The target was a MerR family transcriptional regulator from Halomonas.

Target sequence, possibly a single domain (its residues carry no prefix): MSEERFTLDDVIRAGGCPAGIRRWFTARGDDLPPGVELRSFLREGITLDQARACRDGFVDRAIRLKETRHGR

Starting antibody Fv (heavy chain H: and light chain L:, each numbered sequentially): VH: QVQLQQSGAELVRAGSSVKMSCKASGYSLTRSEINWVKQRPGQGLEWIGYINTRYDIISYNEKFKGKTTLTVDRSSSTAYMQLRSLTSEDAAVYFCAREPLPPNYRPNERPISWGQGTTLTVSS VL: DIQMTQTTSSLSASLGDRVTISCRASQDVRDKLNWYQQKPDGTVKLLIYYASNLESGVPSRFSGSGSGTDYSLTISNLEHEDIATYFCQQDYDDPATFGGGTKLEIK

In silico complex, binder last:
Amino acid sequence: MSEERFTLDDVIRAGGCPAGIRRWFTARGDDLPPGVELRSFLREGITLDQARACRDGFVDRAIRLKETRHGR
Amino acid sequence: QVQLQQSGAELVRAGSSVKMSCKASGYSLTRSEINWVKQRPGQGLEWIGYINTRYDIISYNEKFKGKTTLTVDRSSSTAYMQLRSLTSEDAAVYFCAREPLPPNYRPNERPISWGQGTTLTVSS
Amino acid sequence: DIQMTQTTSSLSASLGDRVTISCRASQDVRDKLNWYQQKPDGTVKLLIYYASNLESGVPSRFSGSGSGTDYSLTISNLEHEDIATYFCQQDYDDPATFGGGTKLEIK
């Protein structure tokens, strides 16, 4: 089974705006967990554990939506 | 064979602008990261920036932010880089490089293609 | 910006030799370290990505190692086609930055 990653597609599916992603990363700055950087996120995504570690309410909702679509 | 074909050598007057192209043969640019790299004669490589065509996100090296504009024309599968206000410091070879952005990316499946380079000469 | 240093700018070796090219980052780049080969005709290709992963189509005599701030490219059984300049590059933090290059020549 392939490892599940959180991507900007998941943000868009949850109703997020891709145009704001750079501002989101800039505003979070040093708050972001290790390995969560804009280029890596755009290129390959981040793990679900990394995404949860962001401690962001929108991200947590997007993860739940993603798990509903893939979970069973 | 898939290749990136870059536009031909340019000789351009200082103070003017130039726009270079990077055309992908046999690939769609709709899921790609297109990077641009500068190499001055006898020197190393310097990253200019990228355009992520999956999300239409552009990132510039701060050094080049006022100097360059990156665009893509998806209908022609061509990426462009424009340089403005040319000086002798801009005389260099410029490369484009493409990495595909698959949904199920794996580290061992990271093919990167480089163009052949475009030589820019700046005259006074 | 993360500075990448290749202290050896030029290296001479004989056919069949094993050579090692070093690269140091000014801070931990978390294995987001790539190696590129530029042939004398100017063509560039990726050899190693994320410190130690061999790119598809690259001969297995190329290998990468290291972590943190210190990385190495090793070429075993040196061949004529390996005459090139080798660049390390960090891909951890923007702007991506390259080492100054190590030119490999045959004695």

All structures and binding effects described here were predicted, and none was measured.

The first variant carried L:Pro95Ser, at a CDR-L3 position with no stable target contact. The mutation was computed to be favorable and entered the parent sequence, the best design so far. The serine made no lasting contact either, but neighboring L:Asp94 gained a salt bridge to Arg22, and H:Ser59 a hydrogen bond to it. Removing the rigid proline may have let the loop settle against the target.

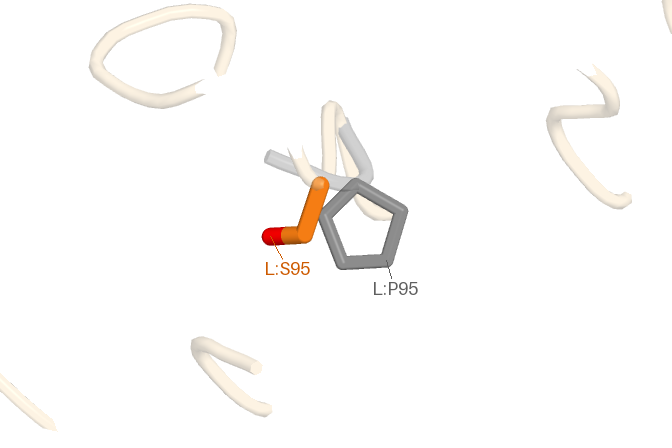
L:Pro95Ser, with the old side chain gray and the new one orange; target residues, blue in these close-ups, are too distant to appear. The close-ups each come from a single predicted structure, whose polar contacts are dashed; only those that persist from model to model count as bonds in the text.

H:Asp56Gly + L:Ser95Thr changed residues that had no steady hold on the target. The pair was computed to be neutral and was not kept. L:Thr95 formed a backbone hydrogen bond to Arg39 and L:Asp94 packed against Leu38, so added contacts did not guarantee a predicted gain.

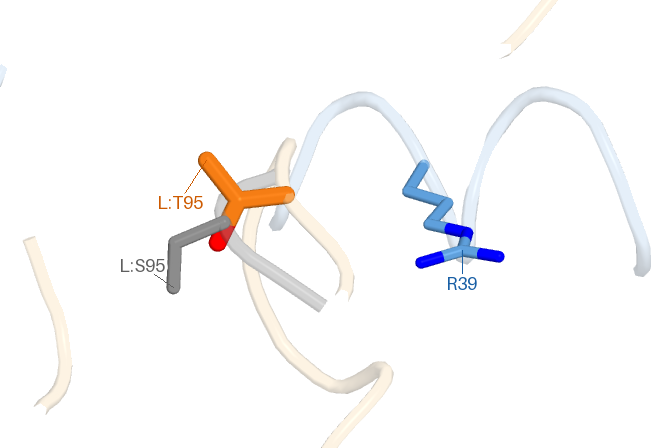
L:Ser95Thr beside target Arg39.

Next came H:Tyr55Asn + H:Ile57Val + H:Glu99Asp. In CDR-H2, the tyrosine had rested on Leu8, Asp9 and Ile12 and hydrogen-bonded to Asp9, while the isoleucine lay against Ile21 and Leu42. The CDR-H3 glutamate had paired with Arg43. Computed to be strongly unfavorable, the variant was dropped. It could not be placed reliably on the target, perhaps because all three side chains had been shortened.

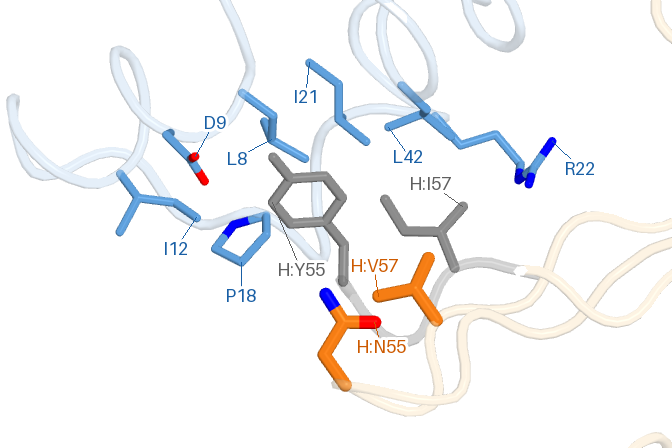
H:Tyr55Asn and H:Ile57Val overlaid on the parent pose, with target Leu8, Asp9, Ile12, Ile21 and Leu42.

H:Ile57Thr + L:Tyr50Arg + L:Asp94Glu altered the same isoleucine, a CDR-L2 hydrogen bond to Glu44 and the salt bridge to Arg22. This set was computed to be unfavorable and was discarded. L:Glu94 kept the bridge and reached the Arg39 backbone, but H:Thr57 lost Ile21 and L:Arg50 only grazed Glu44. Either loss could have been responsible.

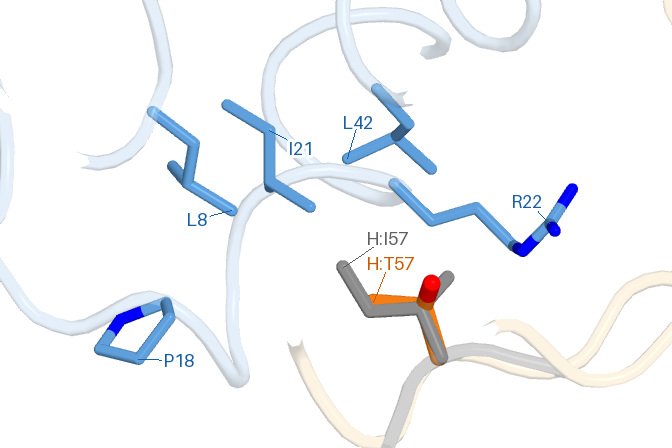
H:Ile57Thr near target Ile21 and Leu42.

In H:Ile58Ser + H:Arg106Lys + L:Asp93Ser, the isoleucine had bonded to Arg22 through its backbone, the arginine had no regular partner, and the aspartate had brushed Glu37 and Arg39. The combination was computed to be favorable and became the parent sequence. H:Ser58 preserved the backbone bond, L:Ser93 stayed loosely near Arg39, and H:Ser59 lost its bond to Arg22. These contacts did not explain the gain.

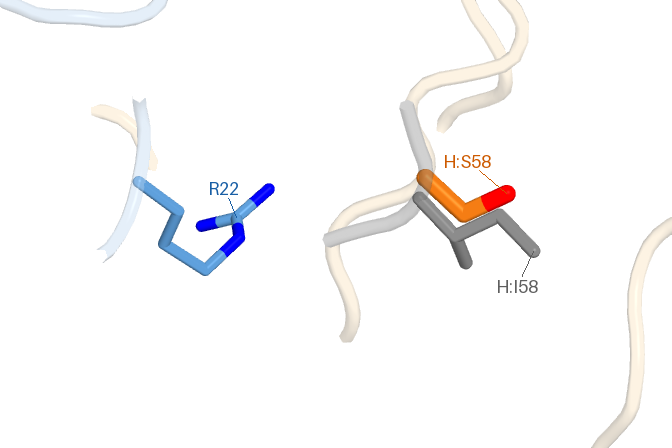
H:Ile58Ser beside target Arg22.

H:Tyr50Phe + H:Arg54Trp + L:Asp91Tyr replaced a ring lying on Arg39 and Leu42 and the residues forming salt bridges to Asp9 and Arg43, respectively. The result was computed to be unfavorable, leaving the parent unchanged. H:Phe50 packed as before and H:Trp54 hydrogen-bonded to Asp9, which also gained H:Arg31 as a partner. L:Tyr91, however, let go of Arg43, and light-chain contacts with Pro34, Glu37 and Glu44 disappeared. Losing the acid at L:91 was a plausible cause.

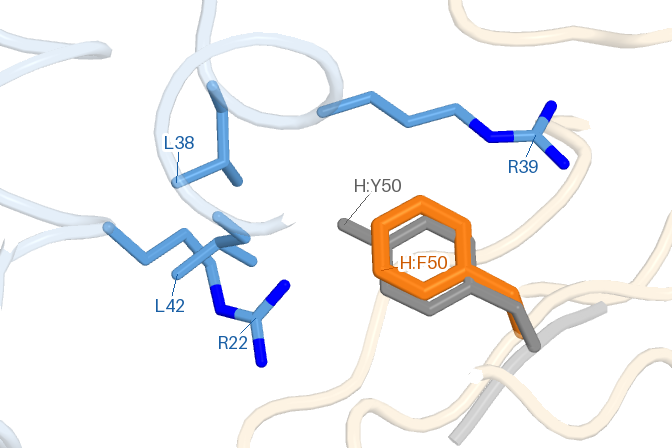
H:Tyr50Phe with target Arg22, Leu38, Arg39 and Leu42.

H:Arg54Ala + H:Ser59His + L:Tyr92Lys involved the bridge to Asp9, a faint contact with Arg22 and packing on Glu37. This variant was computed to make little difference and was set aside. H:Ala54 lost Asp9, but H:Arg31 again stepped in. H:His59 leaned on Arg22, and both L:Lys92 and L:Arg30 paired with Glu37. The new contacts may have offset the lost one.

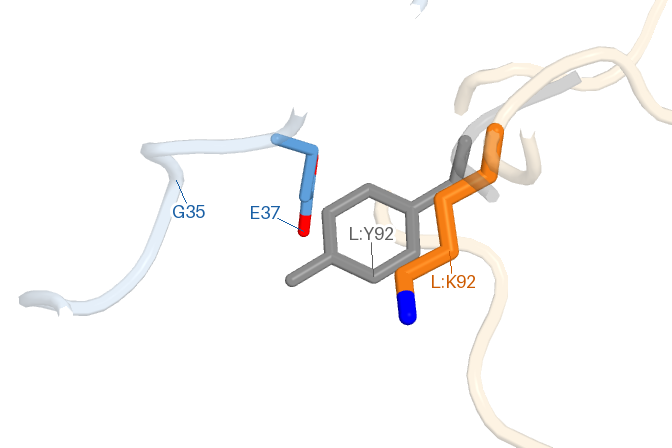
L:Tyr92Lys near target Gly35 and Glu37.

H:Pro102Arg + H:Arg110Lys lay in CDR-H3, where the proline skimmed Arg43 and the arginine pressed against it despite their like charges. The effect was computed to be neutral, and the parent stood. H:Arg102, whose backbone could donate a hydrogen bond as proline's cannot, bonded to the Arg43 backbone, while H:Lys110 had no steady contact. Neither change brought an evident net benefit.

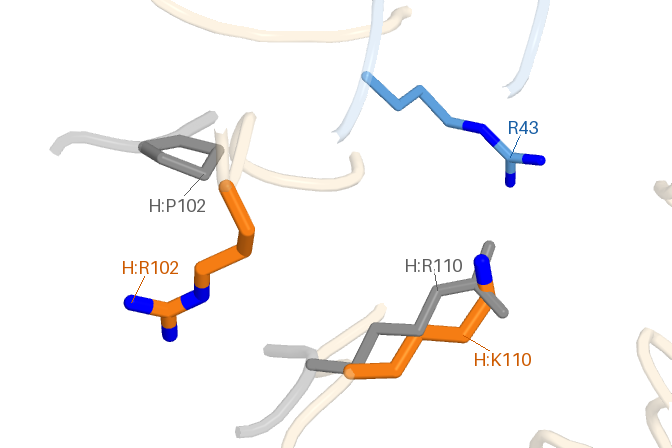
H:Pro102Arg and H:Arg110Lys around target Arg43.

H:Pro102Leu + L:Ala96Ser revisited that proline, along with a CDR-L3 alanine in slight contact with Arg39. Both mutations were retained after the pair was computed to be favorable. H:Leu102 bonded to the Arg43 backbone and packed on Glu44, and L:Ser96 hydrogen-bonded to Arg39. Because the neutral H:Arg102 variant had the same backbone bond, the leucine's packing or the new hydroxyl seemed a likelier explanation.

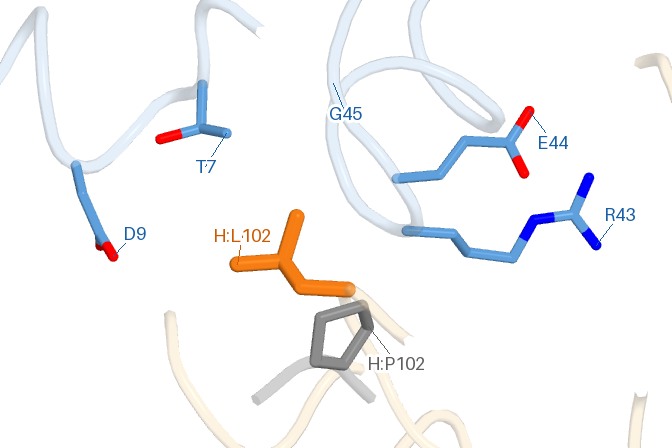
H:Pro102Leu with target Thr7, Asp9, Arg43, Glu44 and Gly45.

H:Glu33Leu + H:Tyr55Asp + H:Ser59Asp changed the CDR-H1 glutamate that bridged Arg39 and Arg43, the tyrosine covering Leu8, Asp9 and Ile12, and a serine at the edge of Arg22. It was computed to be highly unfavorable and was rejected. No trustworthy complex emerged. The variant removed an acid from between the arginines and put another where the ring had met Asp9, both probably costly.

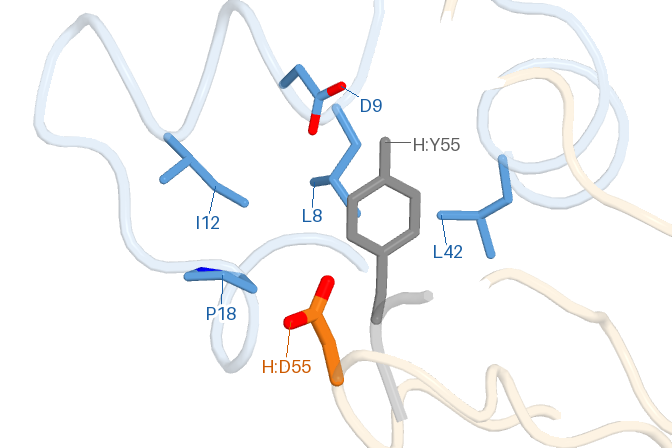
H:Tyr55Asp with target Leu8, Asp9, Ile12, Pro18 and Leu42.

H:Tyr55Arg + L:Lys32His + L:Asp94Ile substituted the same tyrosine and the salt-bridge partners of Glu44 and Arg22. This too was computed to be strongly unfavorable and was abandoned. The binding pose was uncertain. Arginine might have paired with Asp9 but would be expected to suit Leu8 and Ile12 poorly, and the other mutations each gave up a complementary charge.

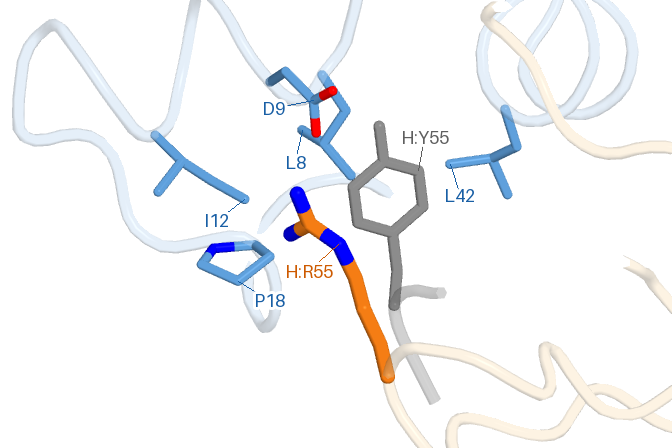
H:Tyr55Arg overlaid on the parent pose, with target Leu8, Asp9 and Ile12.

H:Glu33Val + H:Arg110Ala exchanged the glutamate bridging Arg39 and Arg43 and an arginine that lacked stable contacts in this parent. The pair was computed to be very unfavorable and went no further. Neither new residue engaged the target. H:Glu99 picked up Arg39, but L:Ser93 and L:Ser96 lost their bonds to it, suggesting that H:Glu33 had organized the surrounding network.

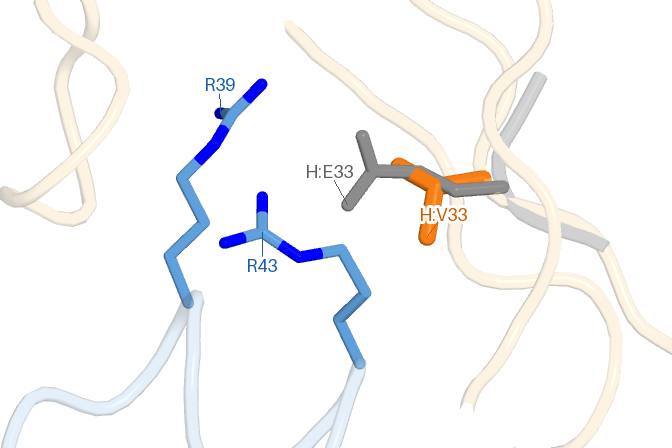
H:Glu33Val with target Arg39 and Arg43.

H:Glu33Asp + L:Arg30Asn shortened that glutamate and replaced a CDR-L1 residue grazing Pro34 and Gly35. The change was computed to be unfavorable and was not adopted. H:Asp33 held Arg39 but no longer reached Arg43, L:Asn30 had no lasting contact, and CDR-H2 lost bonds to the Asp9 and Leu42 backbones. Side-chain length apparently mattered at H:33 as well as charge.

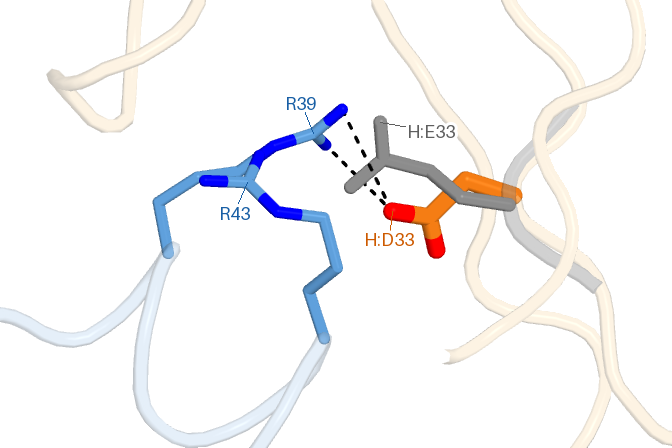
H:Glu33Asp with target Arg39 and Arg43.

H:Thr53Ala + H:Pro103Ile affected CDR-H2 and CDR-H3 residues without steady target contacts. Computed to be favorable, this variant became the parent sequence. H:Ala53 remained uninvolved, whereas H:Ile103 packed against Thr7 and Glu44. That extra buried surface probably helped, although neither mutation was tried alone.

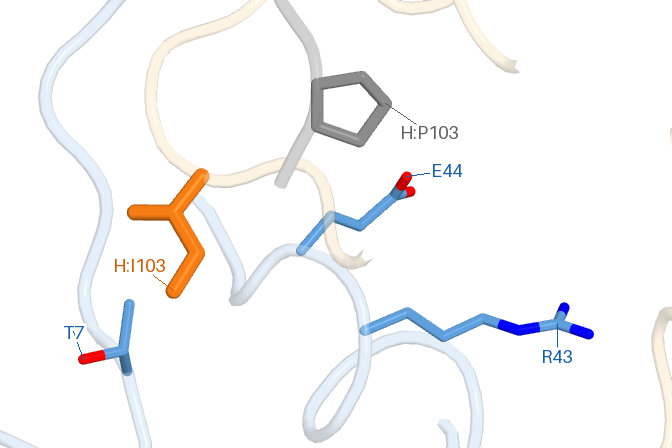
H:Pro103Ile with target Thr7, Arg43 and Glu44, the previous binder overlaid on the new pose.

H:Tyr55Phe + H:Ile57Val trimmed the hydroxyl that bonded to the side chain and backbone of Asp9, and an isoleucine touching Leu42. The variant was computed to be unfavorable, so the parent was kept. Both residues maintained their packing, but H:Phe55 could not hydrogen-bond to Asp9, making the missing hydroxyl the likely cause.

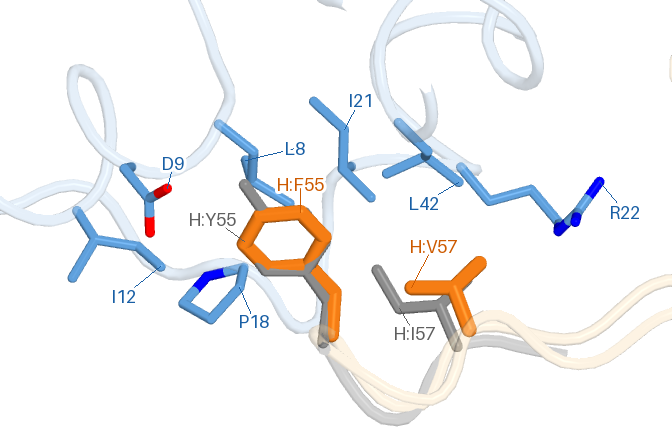
H:Tyr55Phe and H:Ile57Val with target Leu8, Asp9, Ile12, Ile21 and Leu42.

The best design combined H:Thr53Ala + H:Ile58Ser + H:Pro102Leu + H:Pro103Ile + H:Arg106Lys + L:Asp93Ser + L:Pro95Ser + L:Ala96Ser. It was computed to be far more favorable than the starting antibody, with a confidently modelled interface.

Its sequence was: VH: QVQLQQSGAELVRAGSSVKMSCKASGYSLTRSEINWVKQRPGQGLEWIGYINARYDISSYNEKFKGKTTLTVDRSSSTAYMQLRSLTSEDAAVYFCAREPLLINYKPNERPISWGQGTTLTVSS VL: DIQMTQTTSSLSASLGDRVTISCRASQDVRDKLNWYQQKPDGTVKLLIYYASNLESGVPSRFSGSGSGTDYSLTISNLEHEDIATYFCQQDYSDSSTFGGGTKLEIK

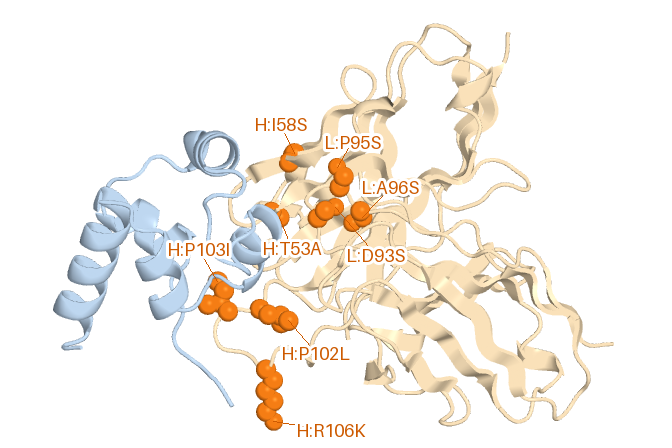
The final complex, with the target pale blue, the antibody pale orange and the mutated side chains as orange spheres.

Overall, the predictions favored surrounding the target's helical Arg39 and Arg43 with acids: a glutamate at H:33, long enough to reach both, supported by H:Glu99 and L:Asp91. They favored tyrosine at H:55, with its ring on Leu8 and Ile12 and its hydroxyl on Asp9, and isoleucine at H:57 against Leu42. L:Asp94 and L:Lys32 supplied opposite charges for Arg22 and Glu44. Predicted gains accompanied serines in CDR-L3 near Arg39, and aliphatic residues in place of the prolines at H:102 and H:103, near Thr7 and Glu44. The changes to avoid, though seen only in combinations, were shortening or neutralizing the acids facing the arginines, shrinking H:Ile57, and removing either the ring or the hydroxyl of H:Tyr55.